# Minibinder variants against bacterial dUTP diphosphatase

Target, bacterial dUTP diphosphatase: MKIEIKKLDPDAILPVFAHPGDAGLDLYSIENIELKPGDRMLCGTGIGMKIPDNYTGLIWDRSGLAVKEGIISIAGVVDSGYRGEIKVALVNLGQNSYEIKRGEKIAQMIIQKFEKPEFIEADKWDDKETSRGEGSFGSTGTN

Starting minibinder: GDEFQFLLGKFMALKEEIAEAVYVVRKGLKDDKEEIRKDLRKIIEKIKEILEEGKNVEVEEDEKINKHSMVEHSEIGLVLMEERLEQV

Modelled complex:
Amino acid sequence: MKIEIKKLDPDAILPVFAHPGDAGLDLYSIENIELKPGDRMLCGTGIGMKIPDNYTGLIWDRSGLAVKEGIISIAGVVDSGYRGEIKVALVNLGQNSYEIKRGEKIAQMIIQKFEKPEFIEADKWDDKETSRGEGSFGSTGTN
Amino acid sequence: GDEFQFLLGKFMALKEEIAEAVYVVRKGLKDDKEEIRKDLRKIIEKIKEILEEGKNVEVEEDEKINKHSMVEHSEIGLVLMEERLEQV
């Protein structure tokens, strides 16, 4: 699988050294940001991606940054149609301020295959074929 | 499979809850310490639930890295949130 990556900022670091196989795609900051305890801030990477159809990008925090400094990333799902700058939302759960420096690895992205459902509008539901009633389609948000 | 993807979605939503809870305290939007402790305890309980469910969830080969990441970051988040609770 090939993923097109574009520098949206001339100072961006391309993740050309991502490990082959199961390794995540490294994401690097293009900003200097101070994260005080309890801060949440959006950190730019300066790159955009053309993620293939039926795939999504899942952003994970660096384990070392989380363990040592208490800095985690929060939910980052990058849709295959997104062409803007990939940004990493970071939260300082630790007790000390931490300075993110331009060029620092701040997260990794793992590409995950997924299925896109077709939605069919129903006028009536045949609840007798399922015992789950209105909850048969669950928490996925389908009718 | 579907079970893992549901659990992963719960975890991703929980990370947002963690961020919001910490942000509210930092900005002084909530100052009742016992209410703050109650909120943090609820989050800690949710993290523990995800860890327990994650021990037994079946995953496809291409989901193994994300399961490992979810479990690892749940364990780290648990430690950090328990430390935060102690300092309220």

All structures and binding changes here are computational predictions, not measurements.

## F11L/M12R/E72G/I76L

In the starting binder, F11 and M12 rest on target W60, E72 hydrogen-bonds to target S63, and I76 meets target A66 and V67. Modelled with the target, this candidate is seemingly a much weaker binder. It has no reliable pose, but placing a charge against W60 while shrinking a neighbor may spoil a hydrophobic patch.

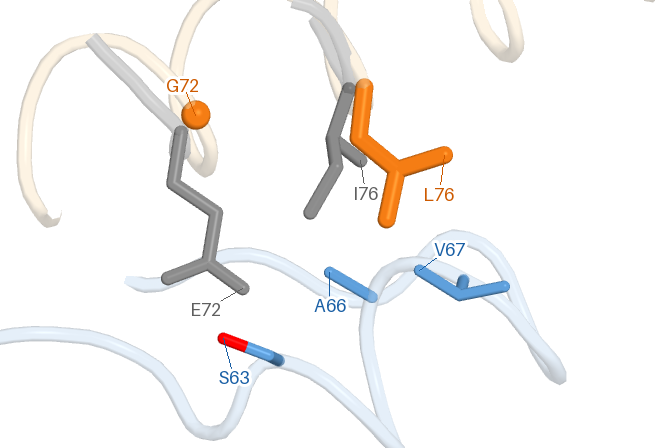
I76L and E72G overlaid on the starting pose near target S63, A66 and V67, with old side chains gray, new ones orange and target residues blue. These views use one predicted model apiece and draw its polar contacts as dashes; the discussion ignores those that don't recur across predictions.

## E63L/S69D/L80M/Q87Y

Binder E63 grazes target Q112, S69 touches target W60, L80 lies against target G70 and L93, and Q87 hydrogen-bonds to target Q95. Under these changes, predicted affinity falls. The new contacts are uncertain; burying aspartate beside W60 is one possible cost.

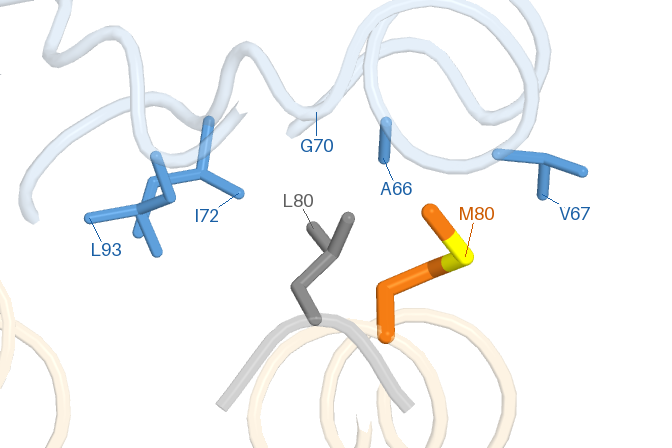
L80M among target A66, V67, G70, I72 and L93.

## R26Y/V79P

Binder R26 lies along target P37 and G38, hydrogen-bonding to the P37 backbone, while binder V79 makes no lasting contact. Our model suggests that the pair greatly hinders recognition, and it settles on no pose. Proline may distort the binder's third helix, and tyrosine may lose the backbone bond.

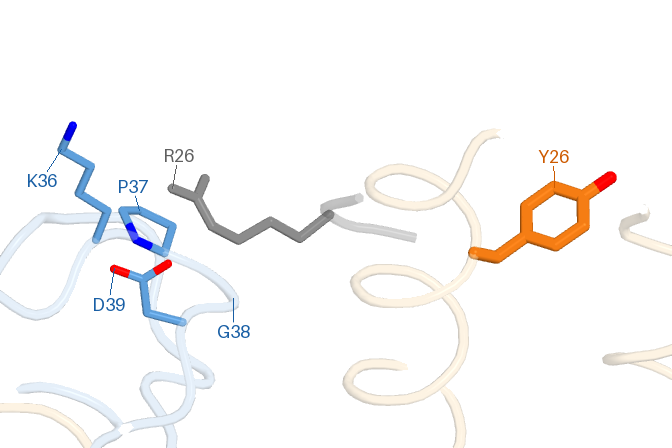
R26Y overlaid on the starting pose beside target K36, P37, G38 and D39.

## I18T

I18, in the binder's first helix, leans on target L93. The prediction flags a possible affinity loss. No dependable pose shows why, but the smaller, more polar threonine probably covers that leucine less well.

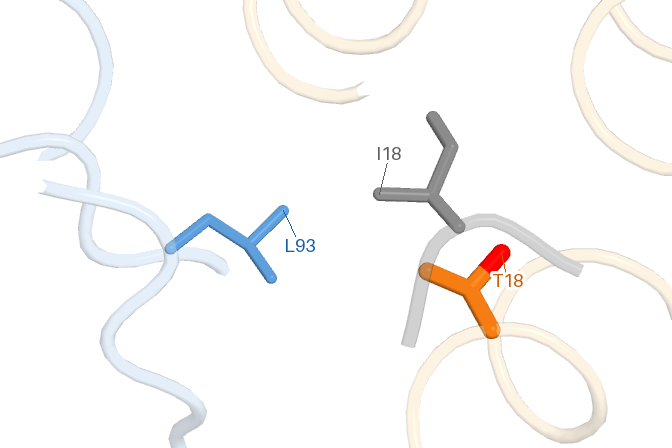
I18T next to target L93.

## K15E/V22F

Binder K15 forms a salt bridge with target D61, bonds to the backbone of target S73 and touches target I74. Binder V22 meets target L93. The modelled variant appears to bind far more weakly. Its placement is unresolved, though repulsion between the new glutamate and D61 is a plausible contributor.

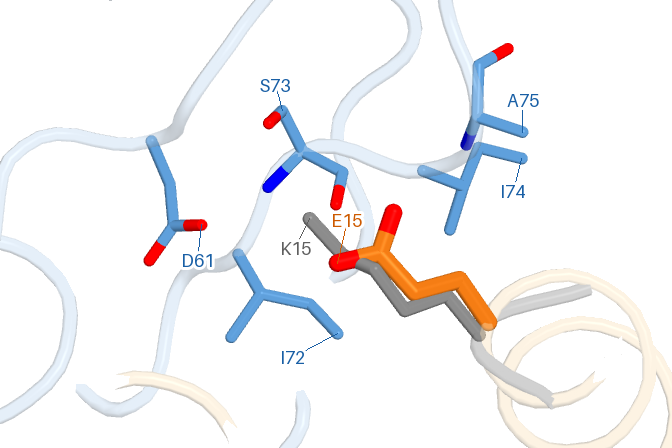
K15E overlaid on the starting pose near target D61, S73 and I74.

## Y23W/N66V/E72D/R84T

Binder N66 nestles among target L58, W60 and I110, hydrogen-bonding to target W60 and Q112. Binder Y23 touches target R40, while E72 and R84 bond to target S63 and the G94 backbone, respectively. With these changes, computed affinity moves downward. No clear pose emerges, but valine cannot make asparagine's side-chain hydrogen bonds, which may matter.

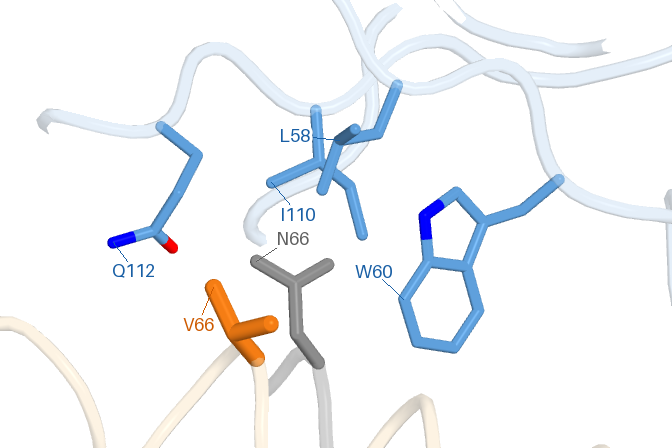
N66V among target L58, W60, I110 and Q112.

## Q5S/S69N/E72D/I76F

Binder Q5 brushes target K113, S69 touches target W60, E72 bonds to target S63, and I76 sits on target A66 and V67. The model suggests that this set hinders recognition. Without a trustworthy pose, crowding of the target helix by phenylalanine is only a guess.

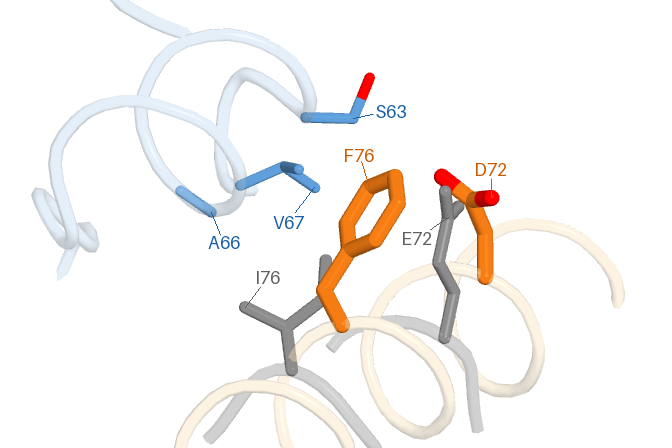
I76F and E72D beside target S63, A66 and V67.

## V22M

Binder V22 rests against target L93. This change is flagged as possibly neutral for predicted affinity, and the starting sequence remains the working design. Methionine keeps the L93 contact, suggesting that either hydrophobic side chain serves. Elsewhere, target R40 switches its salt bridge from binder E20 to E16, and binder R84 loses its backbone bond to target G94.

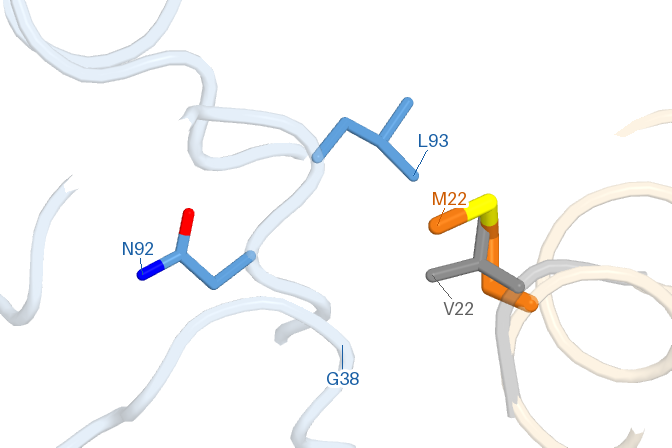
V22M near target G38, N92 and L93.

## Q5Y/K15M/N66F/R84N

Binder Q5 only skims target K113, whereas K15 pairs with target D61, N66 bonds to target W60 and Q112, and R84 bonds to the target G94 backbone. In the modelled complex, this candidate seems a weaker binder. Its contacts cannot be assigned, but nonpolar residues at binder positions 15 and 66 may leave polar target groups without partners.

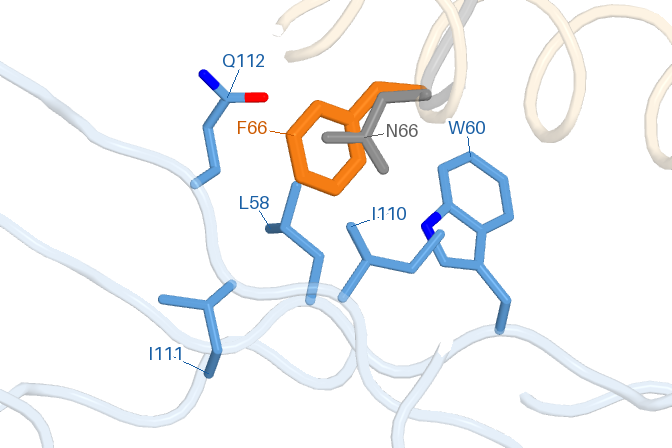
N66F overlaid on the starting pose among target L58, W60, I110 and Q112.

## S69L

S69, in the binder's third helix, touches target W60. Under S69L, predicted affinity rises, and the change enters the working design. Leucine reaches both W60 and target I110, probably covering hydrophobic surface that serine leaves open. Binder K15 loses its contact with target I74.

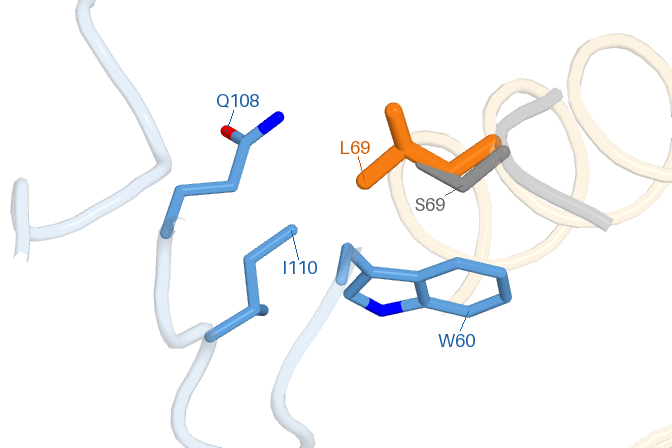
S69L beside target W60, Q108 and I110.

## D62S/I65L/M70L/E72D

In the working design, D62 grazes target Q112 and K113, I65 touches target A23, M70 lies on target W60, and E72 bonds to target S63. Our model suggests that these changes severely impair recognition. It offers no firm pose, so the cost of these mostly conservative swaps is unexplained.

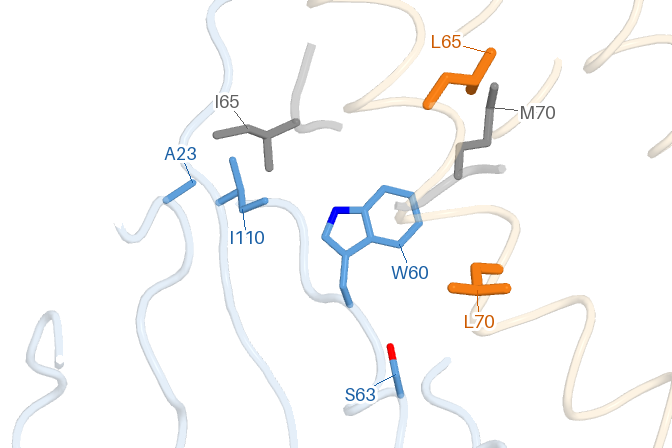
M70L and I65L overlaid on the working design's pose near target A23, W60, S63 and I110.

## D2L/M12F/E20D/H73Q

Binder D2 has no stable contact, M12 touches target W60, and E20 now scarcely reaches target R40. Binder H73 meets target W60 and D61, hydrogen-bonding to the latter. The prediction flags a possible large affinity gain, and all four changes are carried forward.

F12 spans target L58, W60, G76 and V77, while L2 meets target E115 and P117. D20 forms a salt bridge with R40, and Q73 keeps both neighbors, bonding to the D61 backbone. The unchanged binder Q5 now lies against target F114 and E115 and bonds to the E115 backbone. Fuller hydrophobic packing and a longer footprint plausibly help, though no single change can be credited.

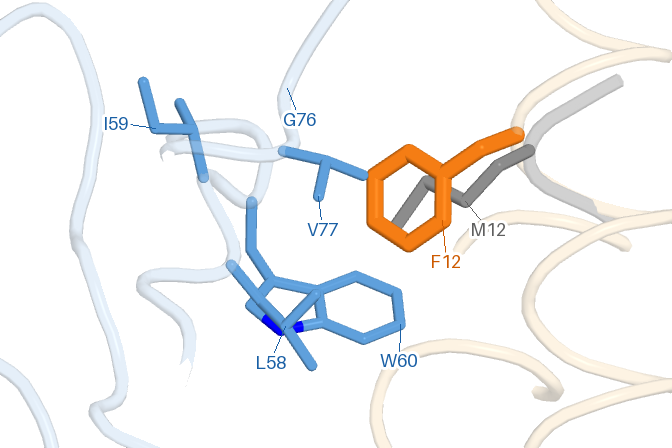
M12F among target L58, I59, W60, G76 and V77.

## Q5M

Binder Q5 contacts target F114 and E115, with a hydrogen bond to the E115 backbone. Modelled with the target, the variant looks like a much weaker binder. Methionine makes no steady contact and the pose shifts: binder K15 and R26 lose bonds to target S73 and G94, and binder I65 leaves target I110. Glutamine's amide probably anchors this end of the helix.

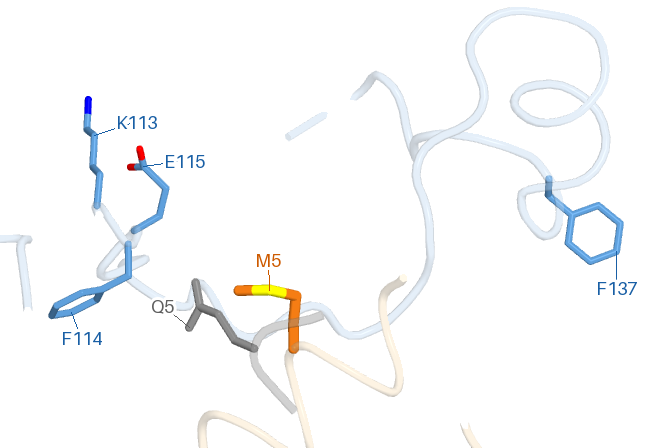
Q5M near target K113, F114, E115 and F137.

## M70R

Binder M70 lies against target W60. Under M70R, expected affinity drops sharply. No reliable pose results; a charged group is probably a poor substitute for methionine in this hydrophobic cluster.

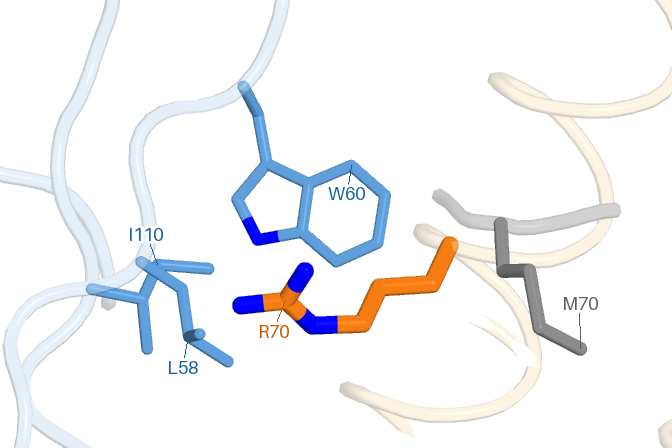
M70R overlaid on the working design's pose beside target L58, W60 and I110.

## L2D/F6Y/K15L/L69Y

Binder L2 touches target E115 and P117, F6 has no regular partner, K15 binds target D61 and S73, and L69 covers target W60. The model suggests that this combination strongly hinders recognition. The pose is undetermined, but removing lysine's charge and crowding W60 with tyrosine could both contribute.

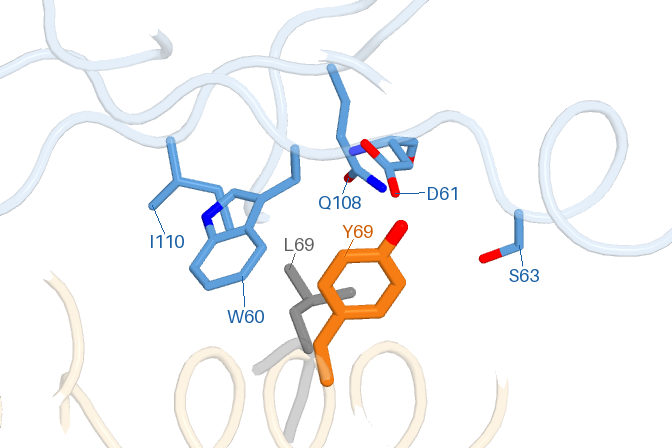
L69Y overlaid on the working design's pose near target W60, D61, S63, Q108 and I110.

## G77L/R84V

Binder G77 makes no consistent contact, and R84 now bonds to the backbone of target L93. The pair is flagged for a possible gain in predicted affinity, and both changes join the working design. L77 reaches target I72, while V84 only grazes L93. Binder R26 gains contact with target G94 and binder K27 with target P37 and G38, although binder L80 leaves L93. Replacing glycine with leucine may fill a gap and steady the helix, but neither change is tested alone.

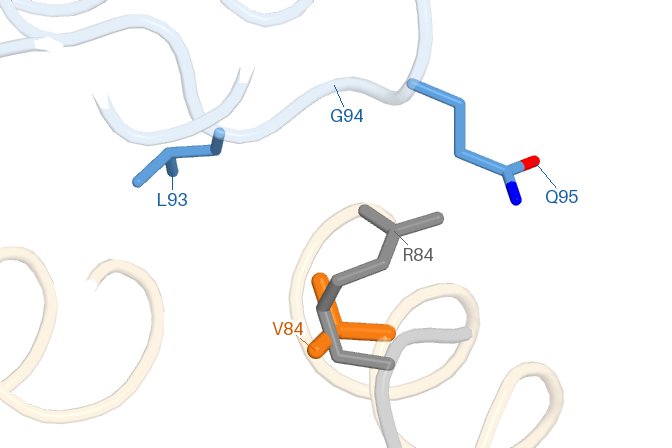
R84V beside target L93, G94 and Q95.

## D2L/M12F/E20D/S69L/H73Q/G77L/R84V

The best design overall combines these changes and is predicted to bind far better than the start, with a confidently modelled interface.

Final sequence: GLEFQFLLGKFFALKEEIADAVYVVRKGLKDDKEEIRKDLRKIIEKIKEILEEGKNVEVEEDEKINKHLMVEQSEILLVLMEEVLEQV

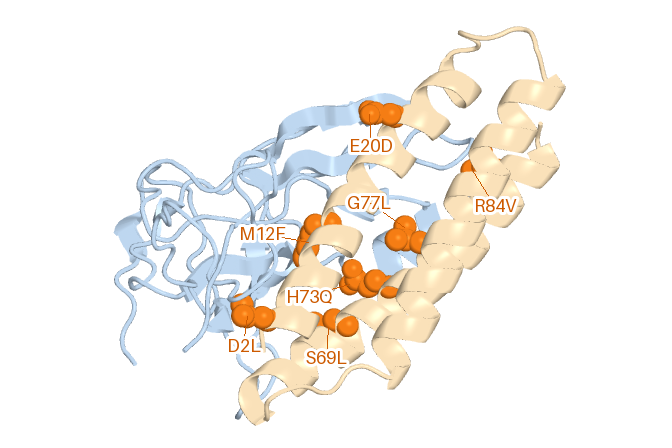
The final complex, with the target pale blue, the binder pale orange and side chains that differ from the start as orange spheres.

## What the target wants from a binder

The predictions favor hydrophobic cover over target W60 and nearby L58 and I110, supplied by binder L8, F11, F12, L69 and M70. Single changes support leucine over serine at position 69 and methionine over arginine at 70. A second nonpolar area, around target L93, I72, A66 and V67, takes binder I18, V22, I76 and L77. Position 18 prefers isoleucine to threonine, while 22 tolerates methionine.

The favored design also places polar partners around these patches. Binder Q5 bonds to the target E115 backbone, K15 pairs with target D61, and N66 bonds to target W60 and Q112. Acidic binder residues at 16 and 20 face target R40, and binder R26 and K27 bond to target loop backbones. Of these, only Q5 is tested alone.

The predictions argue against removing that glutamine's amide or putting a charge at binder position 70. More tentatively, since the changes come in groups, they disfavor charges at binder positions 12 and 69, replacing K15, N66 or E72, and proline within the third helix.